How can a small helical protein grip a strand-rich surface where nonpolar leucines, alanines and prolines lie among positively charged lysines? It has to cover the hydrophobic side chains without leaving nearby polar groups cut off from water and unpaired. This is the problem posed by a site on a coenzyme Q-binding protein COQ10 START domain-containing protein from Gammaproteobacteria. All structures and binding effects here are computed, not measured.

Target sequence: MTTHIQRSALLPYPAQALYDLVNDVASYPQFLPWCSSTEVLESSETHMRARLNVAKGGLSQHFVTRNTLVPGQSIEMNLEEGPFNQLHGVWVFKPLGEKACKISLDLSFDYAGPLVRATLGPLFNQAANTLVDAFCQRAKQNAELKR

Starting minibinder, 70 residues: SKARLKLYYSLYEKVKKRSNLSDDDLNVVYDFLMKYGGKFSSDSLIDIFEWAFENDDYDSLVEFARGMLQ

Predicted complex (target, then binder):
Amino acid sequence: MTTHIQRSALLPYPAQALYDLVNDVASYPQFLPWCSSTEVLESSETHMRARLNVAKGGLSQHFVTRNTLVPGQSIEMNLEEGPFNQLHGVWVFKPLGEKACKISLDLSFDYAGPLVRATLGPLFNQAANTLVDAFCQRAKQNAELKR
Amino acid sequence: SKARLKLYYSLYEKVKKRSNLSDDDLNVVYDFLMKYGGKFSSDSLIDIFEWAFENDDYDSLVEFARGMLQ
């Protein structure tokens, strides 16, 4: 059974700035309430490999993603380790002129079994469904601090 | 320039007709089109407003327009 999330948003910030925000995995614990910590394992202009530790309400788990990057344009995420049979996602940053962007996320994943889905599903489904909004709010917060 | 203004008016009137926005919020959309419309291609402007129409989310369109006007 595949969970599928498709979300988009219009933001008055350049595509590169939003790409950099989403690719800054080290900052995730500051604003993603489900994310307790992160560890950047490998990082370059075209590749990001990171461990994300998730915790909420007494539940604790991790996953590792291996991401293929096209700077300023897209982030393709693939699961390396975690409680899923598979996880795949694509962020796209479509520029709307020099100062605005449409961001979109297409994310899909299968839990490793019915027990995993029953125990971790509420945490991960909520995290997935709120992810775009959390980045939008963080982008606004960052823009206000730069004023 | 006459074609561009006709596009702006058409987009504005669609928002006004389809939304429940306050007059203040409608003025934000109008100001965005008049002050910043020329910074976008026609296709990009259409994409922005069609996003709002497809999602029935005019509050997000206003917030976007406010961000551009700052």

Initially, binder loop residue Phe40 rests on target Leu96 and Ala100. From binder helix 3, Asp47 pairs with target Lys94, Ile48 meets target Leu10 and Leu96, and Trp51 covers target Ser8, Ala9 and Leu10, hydrogen-bonding to the serine. From binder helix 4, Glu63 pairs with target Lys140, Phe64 contacts target Leu10, Leu11, Pro12 and Ala100, and Met68 lies against target Pro12. Every replacement is in the binder, and each variant is built from and compared with the baseline, the best design so far.

What happens with F40S/I48L/W51I?

Prediction: The variant ranks far worse and is discarded. It alters loop and helix 3 side chains that cover target Ser8 to Leu10, Leu96 and Ala100, and the binder can no longer be placed reliably. Lost aromatic surface is a plausible cause, but no single replacement can be blamed.

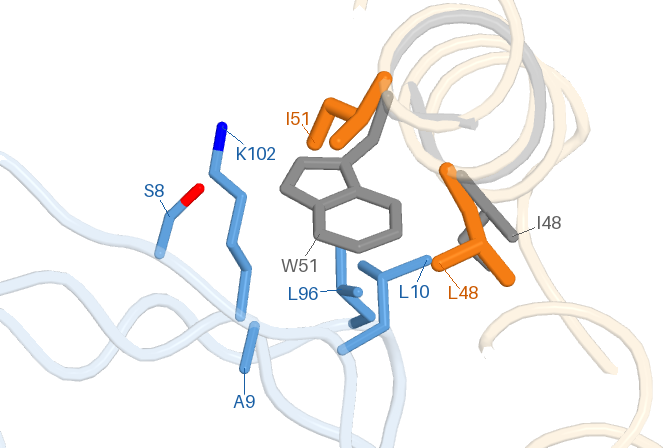
W51I and I48L, overlaid on the earlier pose near target Ser8, Ala9, Leu10, Leu96 and Lys102, with old side chains gray, new ones orange and target residues blue. Only one of the repeated predictions is pictured each time, with dashes for its possible hydrogen bonds; the discussion ignores those that don't recur across predictions.

How does M68W/Q70D fare?

Prediction: The modelled interface deteriorates sharply, so the baseline stays. Binder Met68 originally lies against target Pro12, while binder Gln70, at the chain's end, grazes target Arg147. The bulky tryptophan may fit poorly where flexible methionine sits, but without a trustworthy arrangement the new contacts are unknown.

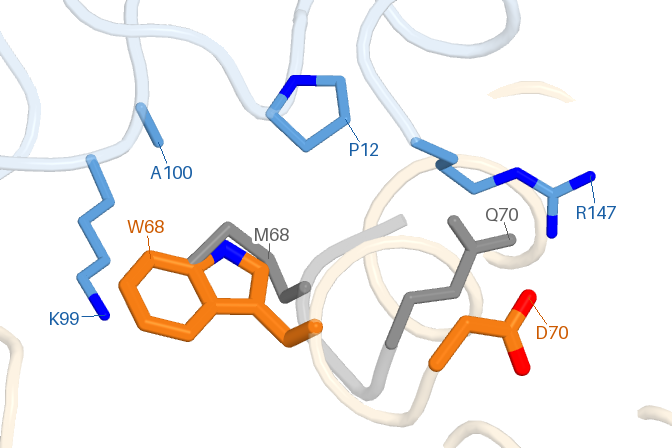
M68W and Q70D, overlaid on the earlier pose near target Pro12, Lys99, Ala100 and Arg147.

What follows from W51N/Q70D?

Prediction: This pair ranks far worse and is dropped. No dependable binding geometry emerges. Asparagine can form hydrogen bonds, but probably cannot replace the broad ring of binder Trp51 over target Ser8, Ala9 and Leu10. The terminal aspartate may also contribute.

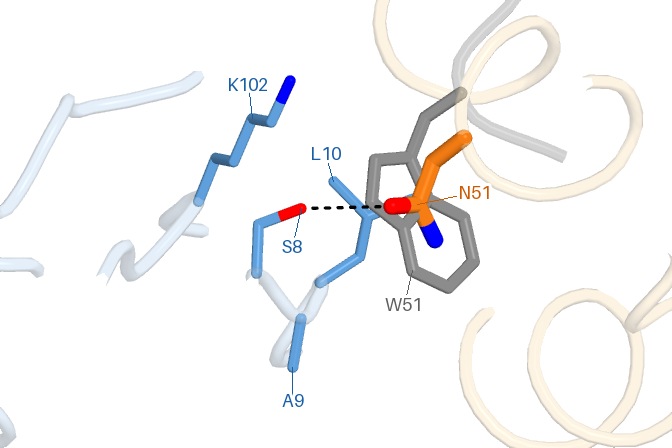
W51N beside target Ser8, Ala9, Leu10 and Lys102.

Where does R18L/G67D rank?

Prediction: It ranks worse and is not kept. Binder position 18, in helix 1, has no lasting target contact with either side chain. In helix 4, binder Gly67 only brushes target Pro12, whereas Asp67 presses against it. That added contact may be costly because it puts a charge against a nonpolar ring.

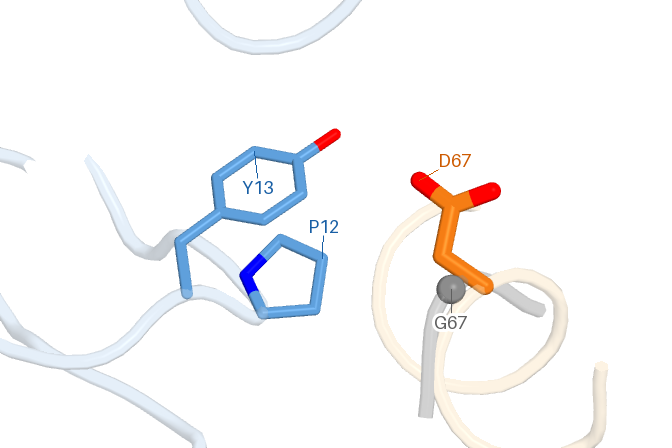
G67D beside target Pro12 and Tyr13.

What does W51T do on its own?

Prediction: The modelled interface deteriorates, and tryptophan stays. Binder Thr51 still meets target Leu10 and now contacts and hydrogen-bonds to target Lys102, but gives up target Ser8 and Ala9. Elsewhere, binder Asn55 gains a hydrogen bond to the backbone of target Ser8, while binder Phe40 loses target Ala100. The new polar contacts apparently do not repay the lost coverage.

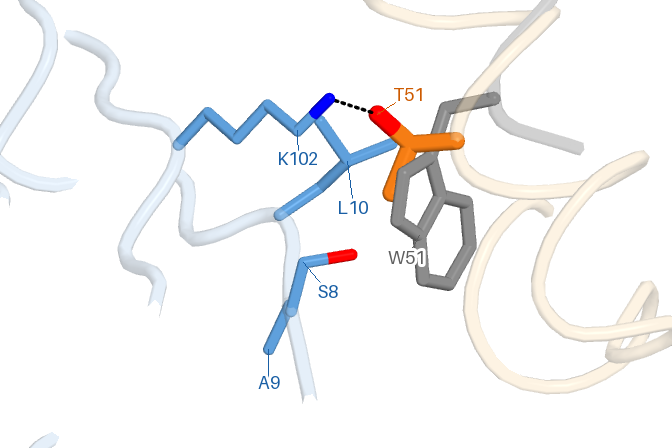
W51T with target Ser8, Ala9, Leu10 and Lys102.

How does K17E/N55R compare with the baseline?

Prediction: It ranks better and becomes the baseline. In helix 3, binder Asn55 has no persistent partner, but the longer Arg55 hydrogen-bonds to target Ser8. Binder position 17, in helix 1, makes no steady contact before or after. The new bond is a likely explanation, although the replacements are not tested separately.

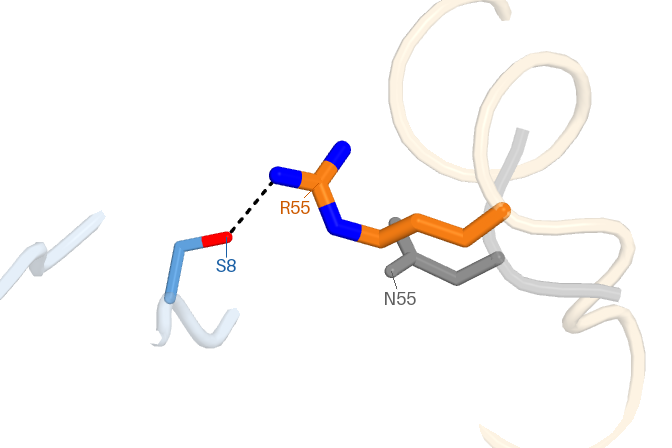
N55R beside target Ser8.

What is the effect of R55N/G67D?

Prediction: The variant ranks far worse, leaving the baseline unchanged. Binder Asn55 only skims target Ser8, losing the arginine's hydrogen bond, and binder Asp67 again sits against target Pro12, which glycine hardly reaches. A lost polar bond and an awkwardly placed charge may add together.

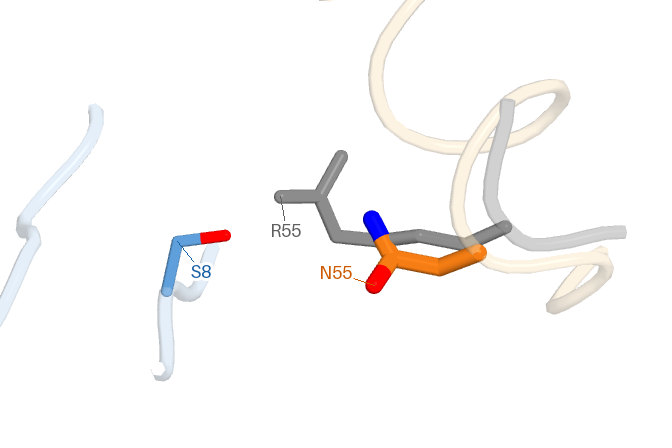
R55N beside target Ser8.

How does the design respond to I48V/W51M?

Prediction: Its modelled interface deteriorates greatly, and neither replacement is kept. Binder Ile48 and Trp51 normally share target Leu10, extending to target Leu96 and to Ser8 and Ala9, respectively. With smaller side chains, the binder's placement becomes uncertain. Both remain hydrophobic, which suggests that size and shape matter too.

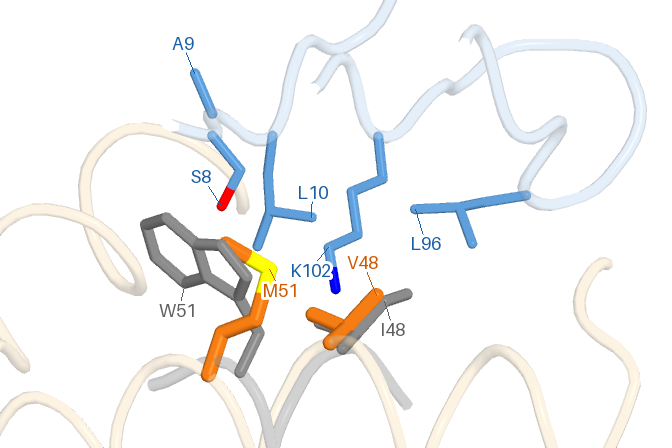
W51M and I48V with target Ser8, Ala9, Leu10, Leu96 and Lys102.

What comes of S44D?

Prediction: The modelled interface improves, and the replacement carries forward. In helix 3, binder Ser44 scarcely reaches target Leu96, whereas Asp44 rests against it. The fuller contact may help, as may a negative charge in the neighbourhood of target Lys94, although Asp44 shows no salt bridge in this variant.

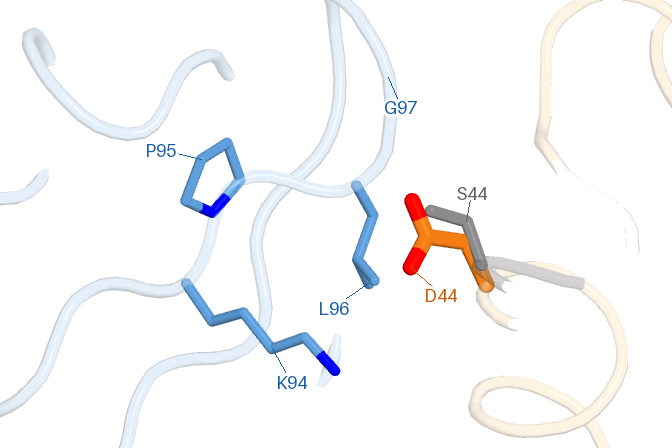
S44D with target Lys94, Pro95, Leu96 and Gly97.

How does W51T/M68Y/Q70T rank?

Prediction: It ranks far worse and is set aside. The baseline holds target Ser8 to Leu10 through binder Trp51, and target Pro12 and Ala100 through binder Met68; binder Gln70 has no regular partner. The variant settles into no convincing orientation. Since W51T alone is unfavorable in the starting design, disturbing helix 4 as well may compound the loss.

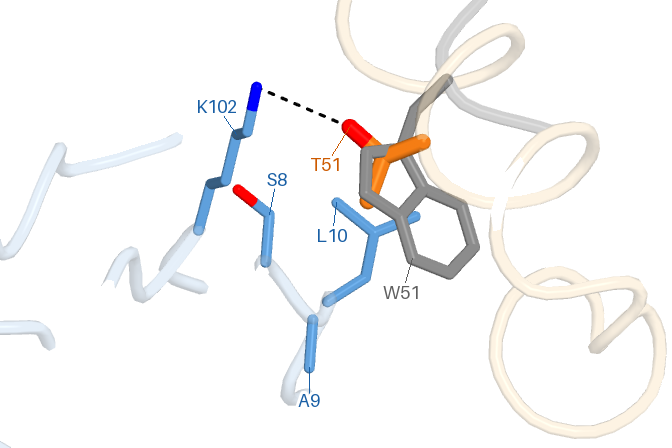
W51T near target Ser8, Ala9, Leu10 and Lys102.

What does W51K/R55E change?

Prediction: The modelled interface deteriorates, so the baseline holds. Binder Lys51 still contacts target Ser8 and Leu10, but loses target Ala9 and the hydrogen bond to Ser8, and brings its positive charge near target Arg7. Binder Glu55 merely grazes Ser8, where arginine forms a hydrogen bond. These losses and the likely repulsion seem to outweigh a new salt bridge from binder Asp44 to target Lys94.

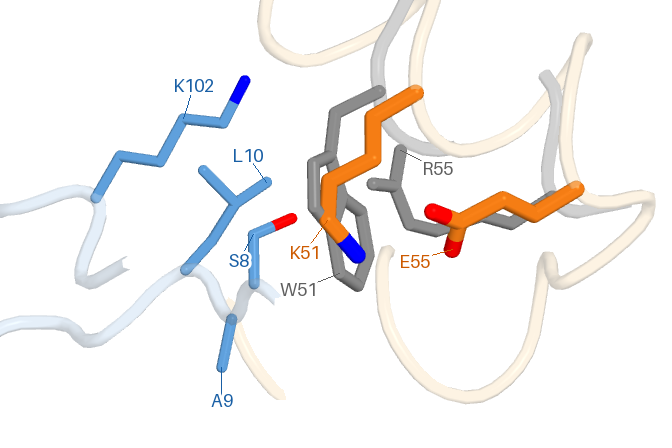
W51K and R55E with target Ser8, Ala9, Leu10 and Lys102.

What results from D47P?

Prediction: The variant ranks far worse and is rejected. In the baseline, binder Asp47 forms salt bridges with target Lys94 and Lys102; with proline, no reliable complex is predicted. Proline has neither the charge nor a backbone amide hydrogen, so it may both remove the attraction and distort helix 3.

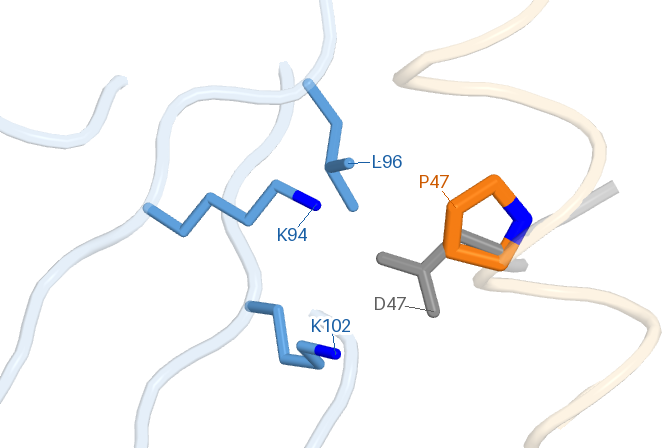
D47P, overlaid on the earlier pose near target Lys94, Leu96 and Lys102.

How does W51N/M68Y turn out?

Prediction: The modelled interface deteriorates severely, and the baseline stands. The replacements remove the binder's tryptophan from target Ser8 to Leu10 and its methionine from target Pro12 and Ala100, leaving the docking uncertain. A small amide and a rigid phenol ring may be poor substitutes, though their effects cannot be separated.

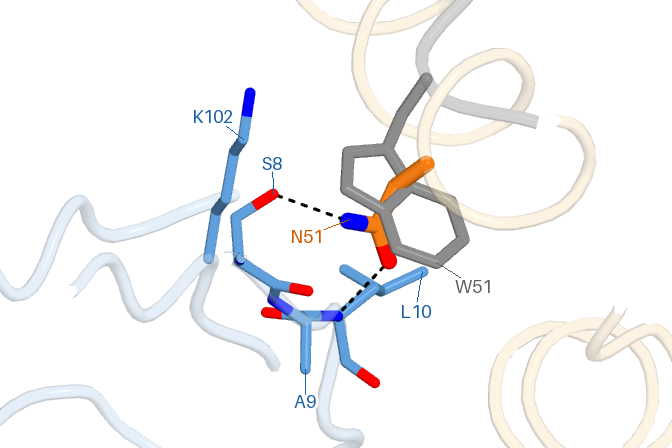
W51N near target Ser8, Ala9, Leu10 and Lys102.

What happens with K14R/K39D/D47E?

Prediction: This combination ranks better, and all three replacements enter the baseline. Binder Glu47 keeps the salt bridges to target Lys94 and Lys102 and, being a methylene longer, also lies against Lys94. Binder position 14, in helix 1, remains without a stable contact, and position 39, in helix 2, still only brushes target Gly97. The added packing may explain the gain, but so may a more negative binder facing a lysine-rich site.

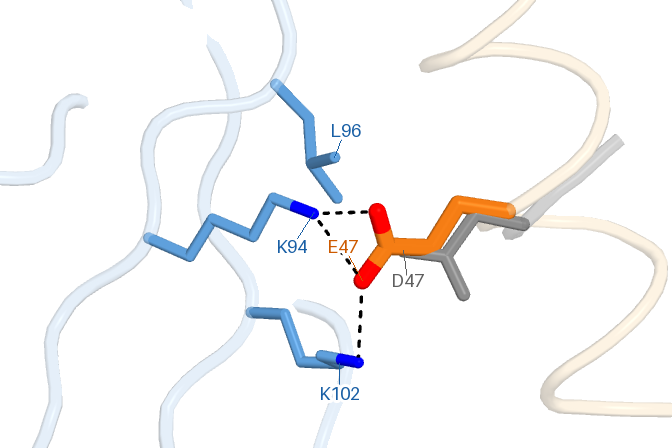
D47E with target Lys94, Leu96 and Lys102.

Where does D57E rank?

Prediction: It ranks worse, so aspartate stays. Neither side chain at this binder loop position has a sustained contact with the target, and the contacts do not explain the result.

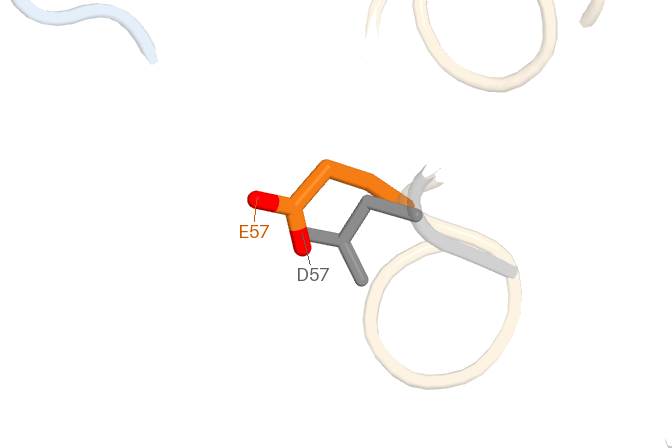
D57E, with no target residue close enough to be drawn.

How does D57E/M68V fare?

Prediction: The modelled interface deteriorates sharply, and the variant is discarded. Binder position 57 still has no steady partner. Binder Val68 only just reaches target Pro12, which methionine rests against, and binder Asp44 loses a hydrogen bond that the baseline makes to the backbone of target Gly97. The drop is larger than for D57E alone, suggesting that short, branched valine adds its own penalty.

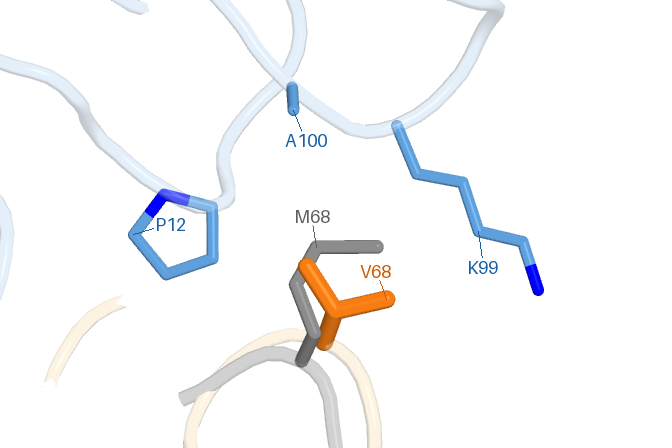
M68V with target Pro12, Lys99 and Ala100.

The best design overall carries K14R/K17E/K39D/S44D/D47E/N55R. It ranks far better than the start, and its interface is predicted with confidence.

Final sequence: SKARLKLYYSLYERVKERSNLSDDDLNVVYDFLMKYGGDFSSDDLIEIFEWAFERDDYDSLVEFARGMLQ

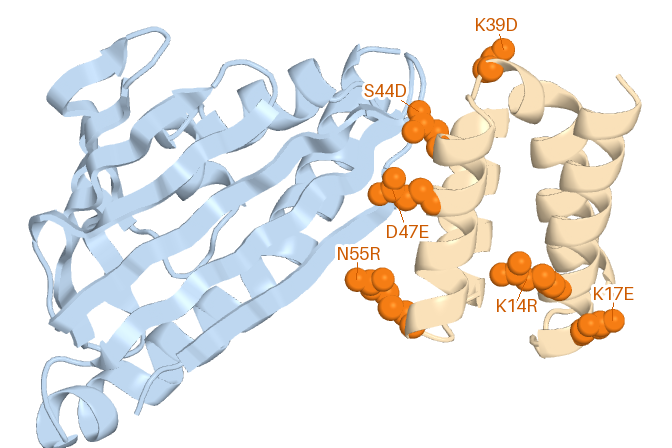
The whole final complex, with the target pale blue, the binder pale orange and side chains that differ from the start as orange spheres.

The predictions favor a binder with a closely fitted nonpolar centre. Binder Trp51 spans target Ser8, Ala9 and Leu10 while supplying a hydrogen bond, and every variant that replaces it ranks worse, although only threonine is tested alone. Binder Ile48 and Phe40 extend the cover over target Leu10, Leu96, Gly97 and Ala100, with their individual contributions unresolved. At target Pro12, the long, flexible binder Met68 appears preferable to valine or an aromatic ring, judging from combined replacements. Binder Phe64, over target Leu10 to Pro12 and Ala100, and binder Glu63, paired with target Lys140, belong to the interface but are never varied.

Around that centre, the favored polar side chains are those that reach a partner: binder Glu47 for target Lys94 and Lys102, binder Asp44 for target Leu96 and the Gly97 backbone, and binder Arg55 for target Ser8. In the binder, the predictions argue against shrinking the central hydrophobic residues, proline at position 47, glutamate at position 57 and, less certainly, aspartate at position 67 against target Pro12 or lysine at position 51 near target Arg7.